# Binding the helical face of a Sel1 repeat family protein

The surface covered in this study belongs to a Sel1 repeat family protein from Gammaproteobacteria and is built mostly from helices. One part is a patch of aromatic and aliphatic side chains bordered by lysines. Beside it runs a helix that displays glutamine, asparagine, arginine and lysine, with more arginines in a nearby loop and strand. The binder is a helical miniprotein of 89 residues.

Target sequence: MMVSAEDAPLPTQGIAERAQDYRAQPMEELVVQGERLDPLAMDFLEMERIYAQKAAASRNFKIGKYKEAFPELLQLAKLGFKDAQARVAYIYLFGKGDQQKSNLKALGWLGVASQGRTRPQYRNIFKQMLNEVPAAQADLARFVVDDYRAKFNSDKLGIECWHSNINHIRQFTCRFSDEMFKYYNHMTMSGTPFSGTP

Starting binder sequence: MSKKQEKELEILFKAALFGGDYGYASVFSKMSEEYKKRFLNEILENIKEAKEEGDKEEAEDNIDEFEMLIGSASDDIKKELLKKFKKII

Structure prediction before any mutation:
């Protein structure tokens, strides 16, 4: 009632389905598990491999190969890449690529993708999703979003994101920060870091 | 959210994930007027919040999105929301 009354004319079918989605999983399955790459441990060659992986996963996602894209997108999402986080959220929200539909995982991933410098579309869609959370599950939803944000915030993980406007076309880019690049370049080069201050 | 509105969300979210402002705006133009009004009001709230926090880049990004999308709304929605928009900026 409270969620549906604020945003929709009162057909209630979608709300009942969403409430069921929020009740389907134990807490342990909602928390992201498994190996997380530590960006501070990466060398330059690993960063280049990650960029190639990002391009390949984006291509697979755009042509609808969600099953193939998902493992790569999840790894990138754990590294703090916001477009990957939003794409993982889409996969969970609609049960794509053999993933079980999960509104709470979708909310977590889009919630972190919506932090800080991001695409306004992600923030606006996140707020729309948040407004649809049943009151009985609001605390759980907040916990999931807060947990994902604590773990996968781009700034904490050394990912820098920005907008640029070229020929009236807005672009949004995320890359390893200059500090990350300079640090690893210094550690892997023969004693002298590349010039170019942050 | 109704099944219709959930489908509208799926279509719009997919468009946002592919990039390209023209495709996103074209998809938005085909949404129901009720969905458009709700979504545009959320953008207006984001502008207001960004200005209160002093985040000029966030405010400009949301202003650009509002201006991109408002044109496809009905005359009644435009009149109401443009009045709100002018008070905020």

At the start, binder helix 1 lies across the patch around target Tyr90, Leu93 and Phe94. Binder helices 3 and 4 meet the target helix that runs from Pro120 to Glu132, and helix 2 touches it at Gln121.

All the complexes described here are models, and the binding outcomes are predictions drawn from them rather than measurements. Each trial makes one or more mutations in the baseline, meaning the best design so far, and is compared with that baseline.

## Helix 3 and the target's polar helix

Trial 1 changes binder Glu42 to Asn. The glutamate sits in helix 3 and rests against target Lys127. Predicted affinity following this mutation turns out higher, and Asn42 is carried into the baseline.

The asparagine keeps the lysine contact and adds a hydrogen bond to target Asn131. Nearby, binder Ile43 settles against target Asn124 and binder Asn46 against target Arg123, although binder Leu9 leaves target Ile125. A short amide that can both donate and accept hydrogen bonds may let helix 3 sit more snugly on this polar surface.

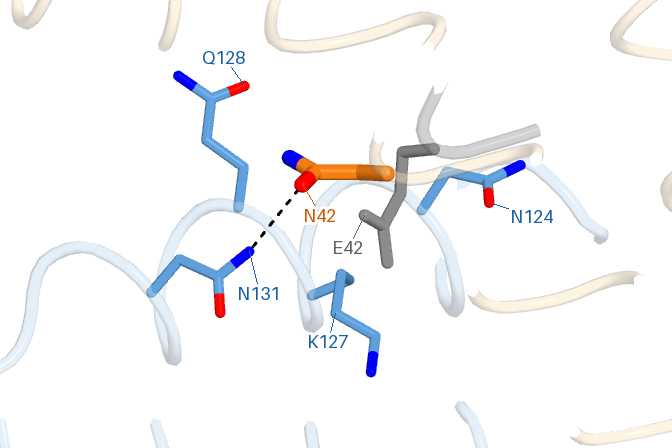
Binder Glu42 to Asn, with the old side chain in gray, the new one in orange, and target Asn124, Lys127, Gln128 and Asn131 in blue. Only one of the repeated predictions is pictured each time, with dashes for its possible hydrogen bonds; the discussion ignores those that don't recur across predictions.

## The N-terminus, helix 1 and the aromatic patch

Trial 2 combines binder Met1 to Phe with Glu10 to Asp. Met1 touches target Glu132, while Glu10, in helix 1, lies against target Tyr90 and Phe94 and forms a salt bridge with Lys96. The prediction marks this pair as probably a much worse binder, so neither mutation is kept.

Phe1 reaches target Leu93, Asn103, Met129, Glu132 and Val133. Asp10 hydrogen-bonds to target Tyr90 and still touches Phe94, but the salt bridge is gone. Polar links from binder Tyr35 to target Gln128 and from binder Arg38 to target Glu132 also disappear. These losses may outweigh the new packing, though the trial cannot separate the two mutations.

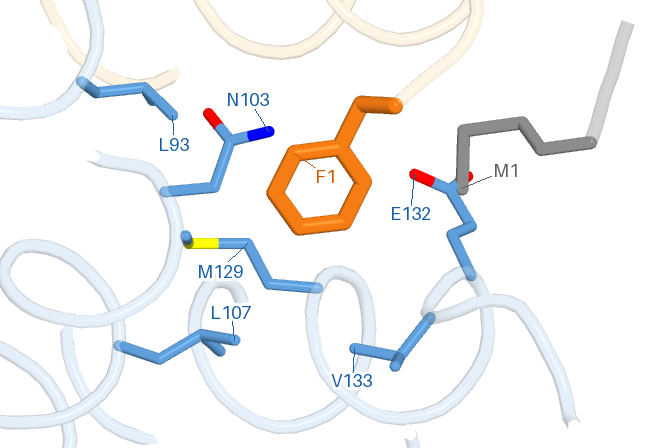
Binder Met1 to Phe, with the old binder laid onto the new pose, near target Leu93, Asn103, Met129, Glu132 and Val133.

Trial 3 changes binder Leu17 to Lys. This helix 1 leucine nestles among target Phe61, Ala86, Arg87, Tyr90 and Tyr122, and its backbone hydrogen-bonds to Arg87. In the model, the variant looks like a far worse binder than the baseline and is set aside.

The lysine cannot be placed reliably, so its contacts are unknown. General chemistry suggests that burying a positive charge in a largely nonpolar pocket, beside an arginine, would be costly.

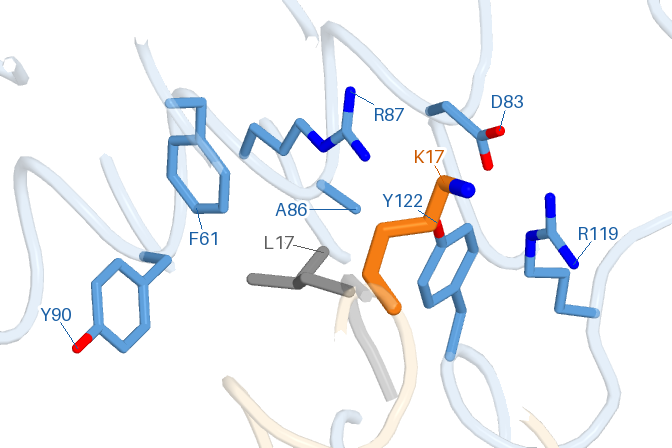
Binder Leu17 to Lys, shown with target Phe61, Asp83, Ala86, Arg87, Tyr90 and Tyr122.

Trial 4 changes binder Glu10 to Leu, replacing the side chain that lies along target Tyr90 and Phe94 and pairs with Lys96. In silico, this mutation should lower affinity sharply, and Glu10 stays.

Of those partners, the leucine keeps only Phe94. Binder Phe18 gains contact with target Phe61, while binder Tyr35 loses its hydrogen bond to target Gln128. Although the neighboring rings make the site look hydrophobic, the charge pair at its border seems to matter more than added nonpolar surface.

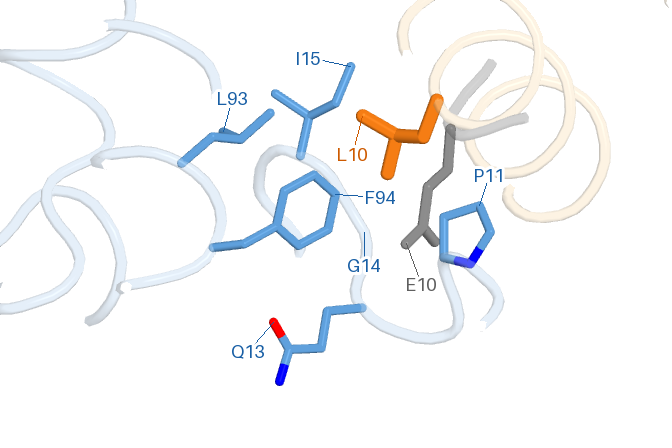
Binder Glu10 to Leu, with the old binder laid onto the new pose, near target Pro11, Gln13, Gly14, Ile15, Leu93 and Phe94.

## Helix 4 and the length of helix 1

Trial 5 changes binder Asp61 to Glu in helix 4. In the baseline, the aspartate touches target Pro120 and hydrogen-bonds to His163 on a target strand. Computed affinity after the mutation comes out lower, so the baseline is unchanged.

The glutamate touches both target residues but no longer makes the hydrogen bond. Since the charge is the same, geometry is the likely cause: an extra methylene may carry the carboxylate past the position that suits the histidine.

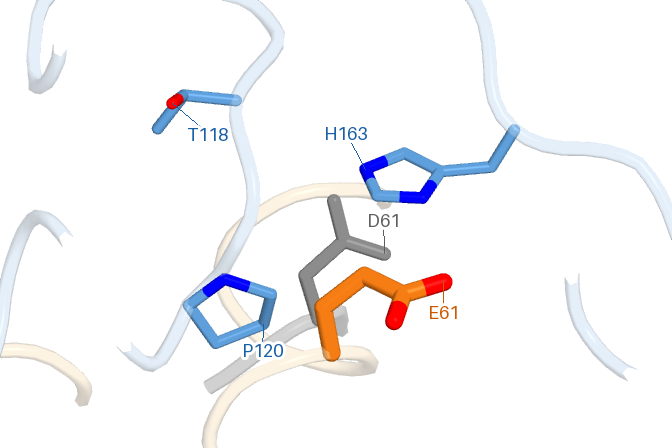
Binder Asp61 to Glu beside target Thr118, Pro120 and His163.

Trial 6 changes binder Phe13 to Asn. The ring projects from helix 1 into a cluster formed by target Tyr90, Leu93, Leu110 and Ile125. By prediction, this is probably a much weaker binder, and the mutation is dropped.

Asn13 still meets target Tyr90 and Ile125 but reaches neither leucine. Farther away, binder Asn42 loses its contacts with target Lys127 and Asn131. A small polar amide probably leaves this hydrophobic site underfilled and is poorly compensated for the water it must shed.

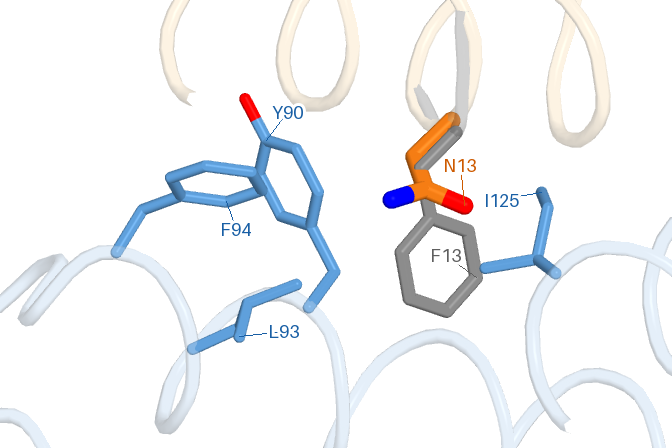
Binder Phe13 to Asn, with the old binder laid onto the new pose, among target Tyr90, Leu93, Phe94 and Ile125.

Trial 7 makes two mutations in binder helix 1, Ala16 to Pro and Phe18 to Pro. Ala16 rests on target Gln121, and Phe18 on target Lys62. The modeled variant looks like a far poorer binder than the baseline, which keeps both original residues.

Pro16 has no lasting contact with the target, and Pro18 only grazes target Arg119. Between them, binder Leu17 loses target Phe61 and Ala86, along with its backbone hydrogen bond to Arg87, despite new contacts earlier in the helix. Proline lacks the backbone NH that a helix uses, so one or both substitutions probably distort the turn that presents Leu17.

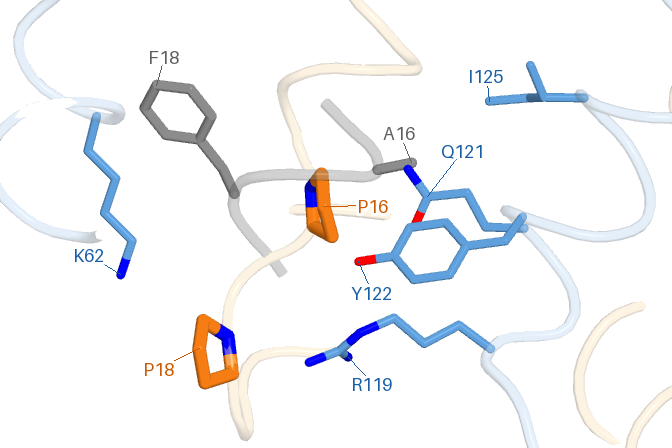
Binder Ala16 to Pro and Phe18 to Pro, with target Lys62, Arg119, Gln121, Tyr122 and Ile125.

Trial 8 changes binder Glu10 to Phe, putting a ring where the glutamate meets target Tyr90, Phe94 and Lys96. By calculation, the mutation should greatly reduce affinity, and it is not kept.

Phe10 lies against target Leu93 and Phe94 but gives up Tyr90 and the salt bridge. Hydrogen bonds from binder Asn42 to target Asn131 and from binder Asn62 to target Asn124 also go. Asp, Leu and Phe at position 10 all lose the pairing with target Lys96, which suggests that both the charge and the reach of glutamate matter.

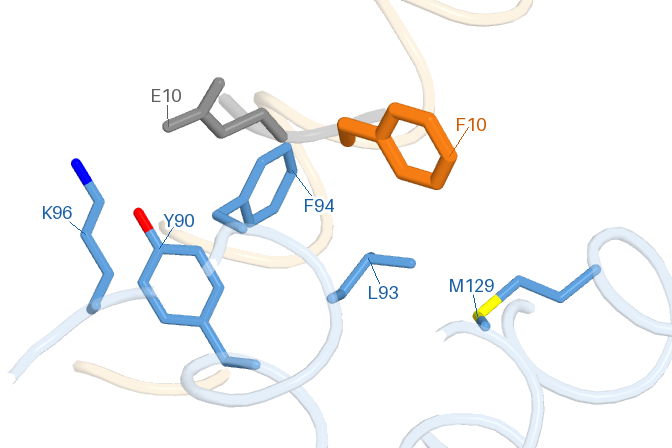
Binder Glu10 to Phe near target Tyr90, Leu93, Phe94, Lys96 and Met129.

Trial 9 changes binder Leu17 to Val, in the pocket lined by target Phe61, Ala86, Arg87, Tyr90 and Tyr122. Predicted affinity following the mutation turns out lower, and Leu17 remains.

Valine preserves the backbone hydrogen bond and the contacts with target Phe61, Ala86 and Arg87, but misses both tyrosines. Some helix 3 packing is lost as well. Valine seems to have suitable chemistry but too little length, which would explain a milder penalty than lysine incurs.

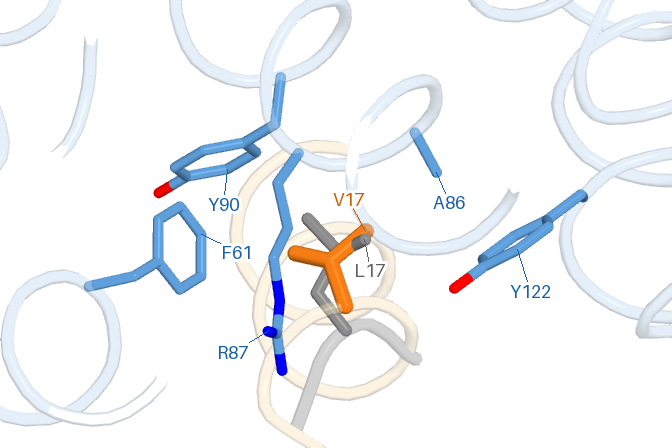
Binder Leu17 to Val among target Phe61, Ala86, Arg87, Tyr90 and Tyr122.

## Around target Lys127 and Gln121

Trial 10 changes binder Glu49 to Gln. This helix 3 glutamate forms a salt bridge with target Lys127. The computed verdict is probably a worse binder, so Glu49 is retained.

Glutamine still hydrogen-bonds to the lysine, while binder Asn42 slips off that residue and binder Asn46 off target Arg123. Glutamine and glutamate are nearly the same size, so the missing negative charge is the likely explanation.

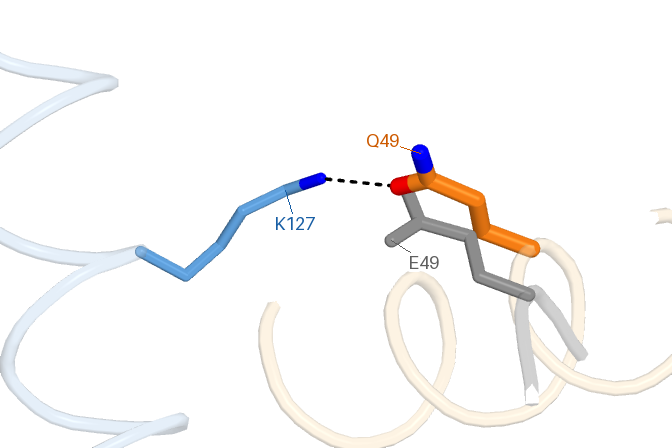
Binder Glu49 to Gln beside target Lys127.

Trial 11 pairs binder Asp21 to Ser with Glu49 to Lys. Asp21, in a loop, only brushes target Gln121 and Arg170, whereas Glu49 pairs with target Lys127. In the prediction, this variant looks like a weaker binder than the baseline, and both mutations are left behind.

Neither new side chain holds a steady contact with the target. Binder Asp61 gains a salt bridge to target Arg170, and binder Tyr35 loses its hydrogen bond to target Gln128. Losing the acid opposite target Lys127 would fit the previous trial, but Ser21 may contribute too.

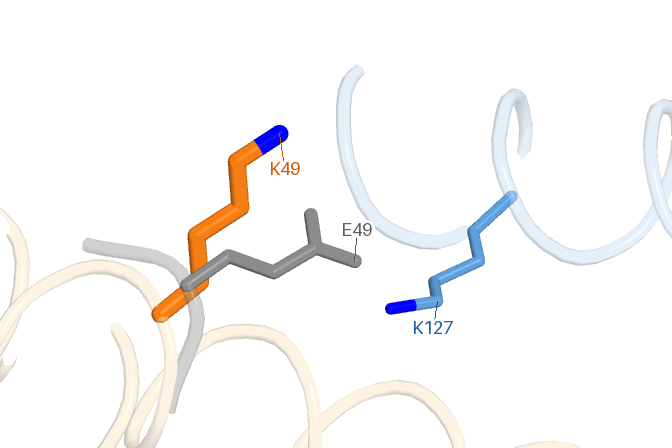
Binder Glu49 to Lys, shown with target Lys127.

Trial 12 changes binder Tyr24 to Asn in helix 2, where the tyrosine leans on target Gln121. In silico, this should weaken binding considerably, so the baseline stands.

Asn24 hardly reaches the glutamine. Contacts shift elsewhere too: binder Asp21 now touches target Arg170, but binder Arg38, Phe39 and Asn42 lose their links to target Glu132, Ile125 and Asn131, respectively. The large ring may both cover target Gln121 and help position the neighboring binder helices.

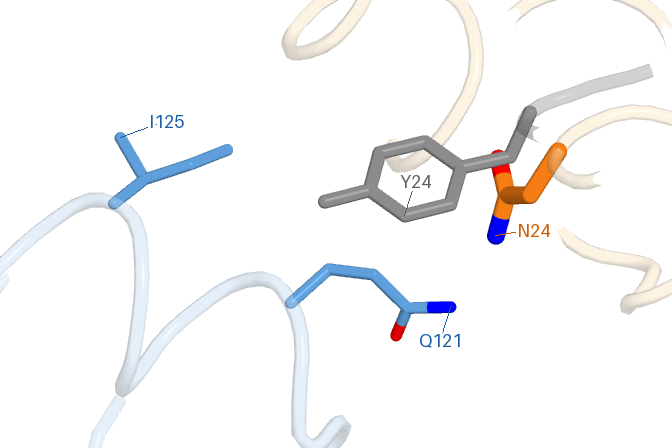
Binder Tyr24 to Asn near target Gln121 and Ile125.

## Target Pro120 to Gln128 and the adjoining patch

Trial 13 changes binder Asn62 to His. The asparagine, in helix 4, hydrogen-bonds to target Asn124. The prediction reads as probably a better binder, and His62 joins Asn42 in the baseline.

Histidine keeps that hydrogen bond, adds one to target Arg123, and lies against both Pro120 and Arg123 of the target. Its ring apparently supplies a flat packing surface while preserving the polar role of the amide.

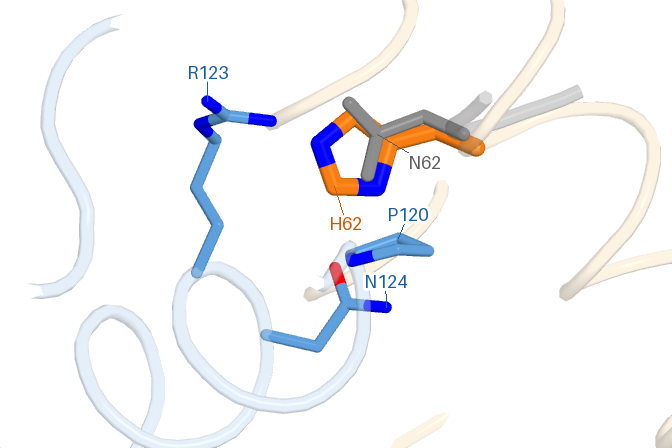
Binder Asn62 to His beside target Pro120, Arg123 and Asn124.

Trial 14 combines binder Leu9 to His with Tyr24 to Glu. In the current baseline, Leu9 of helix 1 touches target Phe94, and Tyr24 rests on target Gln121. As modeled, the variant looks like a much worse binder than the baseline and is discarded.

His9 contacts target Ile125 and Gln128 instead. Glu24 touches and hydrogen-bonds to target Gln121, while binder Glu65 loses its hydrogen bond to that residue's backbone. Removal of the tyrosine ring could explain the result, as in trial 12, but a more polar residue at position 9 may also carry a cost.

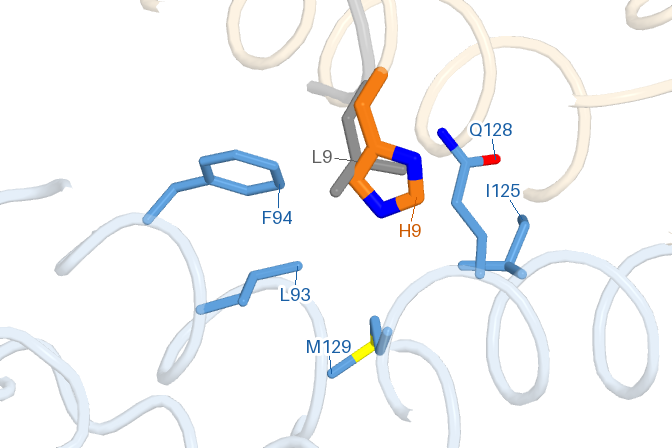
Binder Leu9 to His near target Leu93, Phe94, Ile125, Gln128 and Met129.

Trial 15 changes binder Glu65 to Leu in helix 4. The glutamate lies against target Gln121 and hydrogen-bonds to its backbone and to target Asn124. By calculation, the mutation should leave affinity about the same, and the baseline keeps Glu65.

Leucine makes nonpolar contact with target Pro120, Gln121 and Asn124. That packing may roughly repay the lost hydrogen bonds, whose net value is often modest where water competes for the same groups.

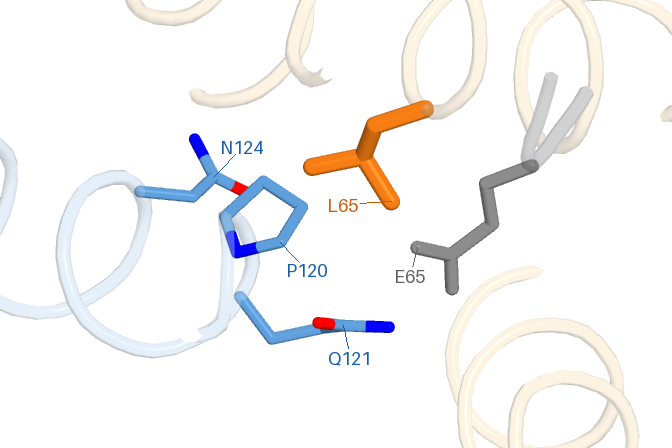
Binder Glu65 to Leu beside target Pro120, Gln121 and Asn124.

Trial 16 makes two mutations in binder helix 3, Arg38 to Met and Asn46 to Leu. Arg38 now has only a glancing contact with target Glu132. Asn46 touches target Lys127 and hydrogen-bonds to Asn124 and the Arg123 backbone. Predicted affinity following the pair turns out higher, and both enter the baseline.

Met38 rests on target Gln128, and Leu46 spreads across target Arg123, Asn124 and Lys127. Binder Leu9 regains target Ile125, while binder Glu65 loses its hydrogen bond to the target backbone. Long polar side chains have hydrocarbon stems, and the new residues probably benefit from covering them. Neither mutation is tested alone, so the gain belongs to the pair.

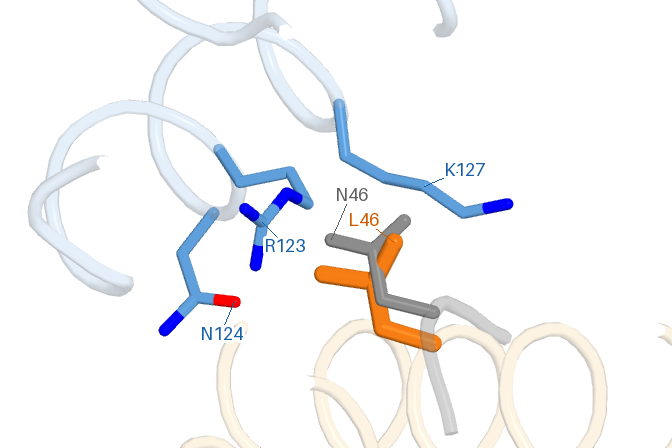
Binder Asn46 to Leu beside target Arg123, Asn124 and Lys127.

Trial 17 changes binder Phe13 to Trp. The phenylalanine currently sits among target Ala89, Tyr90, Leu93, Leu110 and Ile125. The model suggests that this is probably a worse binder, so Phe13 stays.

Tryptophan keeps all those neighbors and also reaches target Phe94 and Met129, so the contacts alone do not explain the result. The bulkier ring may fit only with some strain.

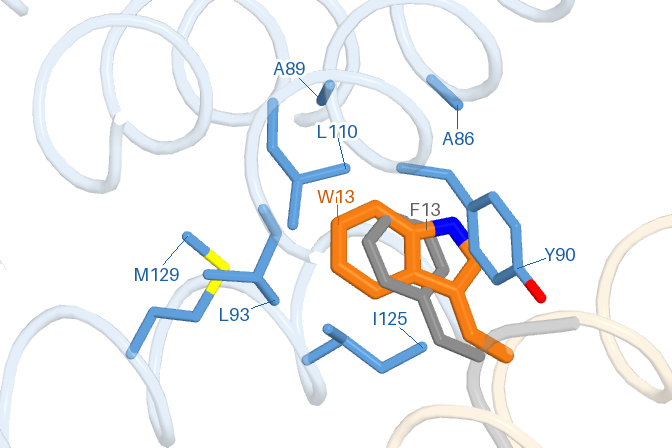
Binder Phe13 to Trp among target Ala86, Ala89, Tyr90, Leu93, Leu110, Ile125 and Met129.

## The interface as a whole

The best design is the baseline established in trial 16, which carries Arg38 to Met, Glu42 to Asn, Asn46 to Leu and Asn62 to His. It is predicted to bind far better than the starting design, and its interface is modeled with confidence.

Final binder sequence: MSKKQEKELEILFKAALFGGDYGYASVFSKMSEEYKKMFLNNILELIKEAKEEGDKEEAEDHIDEFEMLIGSASDDIKKELLKKFKKII

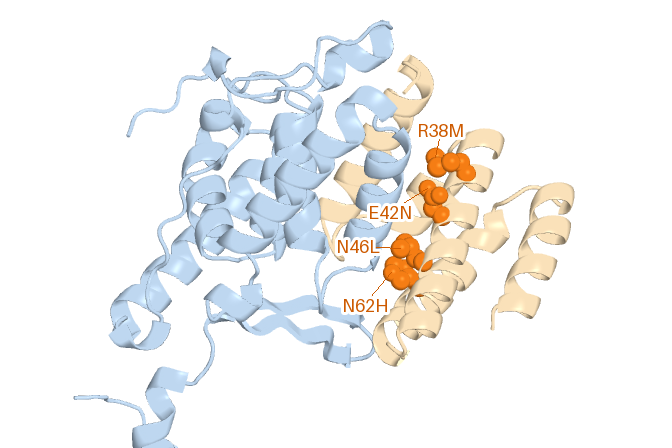
The whole final complex, with the target in pale blue, the binder in pale orange, and side chains that differ from the start as orange spheres.

On the aromatic patch, the predictions favor an intact binder helix 1 with closely sized hydrophobic side chains: phenylalanine at 13 and leucine at 17. Beside them, binder position 10 does best as a glutamate that reaches target Lys96, and position 24 as a tyrosine over target Gln121.

Along the target's polar helix, they favor a mixture of packing and well-placed polar groups. Binder Asn42 offers an amide to target Asn131, binder Glu49 an acid to target Lys127, and binder His62 a hydrogen-bonding ring to target Arg123 and Asn124. Binder Met38 and Leu46, taken together, supply nonpolar cover. In helix 4, position 61 prefers the shorter aspartate, while position 65 accepts either glutamate or leucine.

The predictions argue against polar residues in the hydrophobic sites, shrinking the side chains at binder positions 13, 17 or 24, enlarging Phe13 to tryptophan, placing prolines around Leu17, and removing the acids that face target Lys96 and Lys127.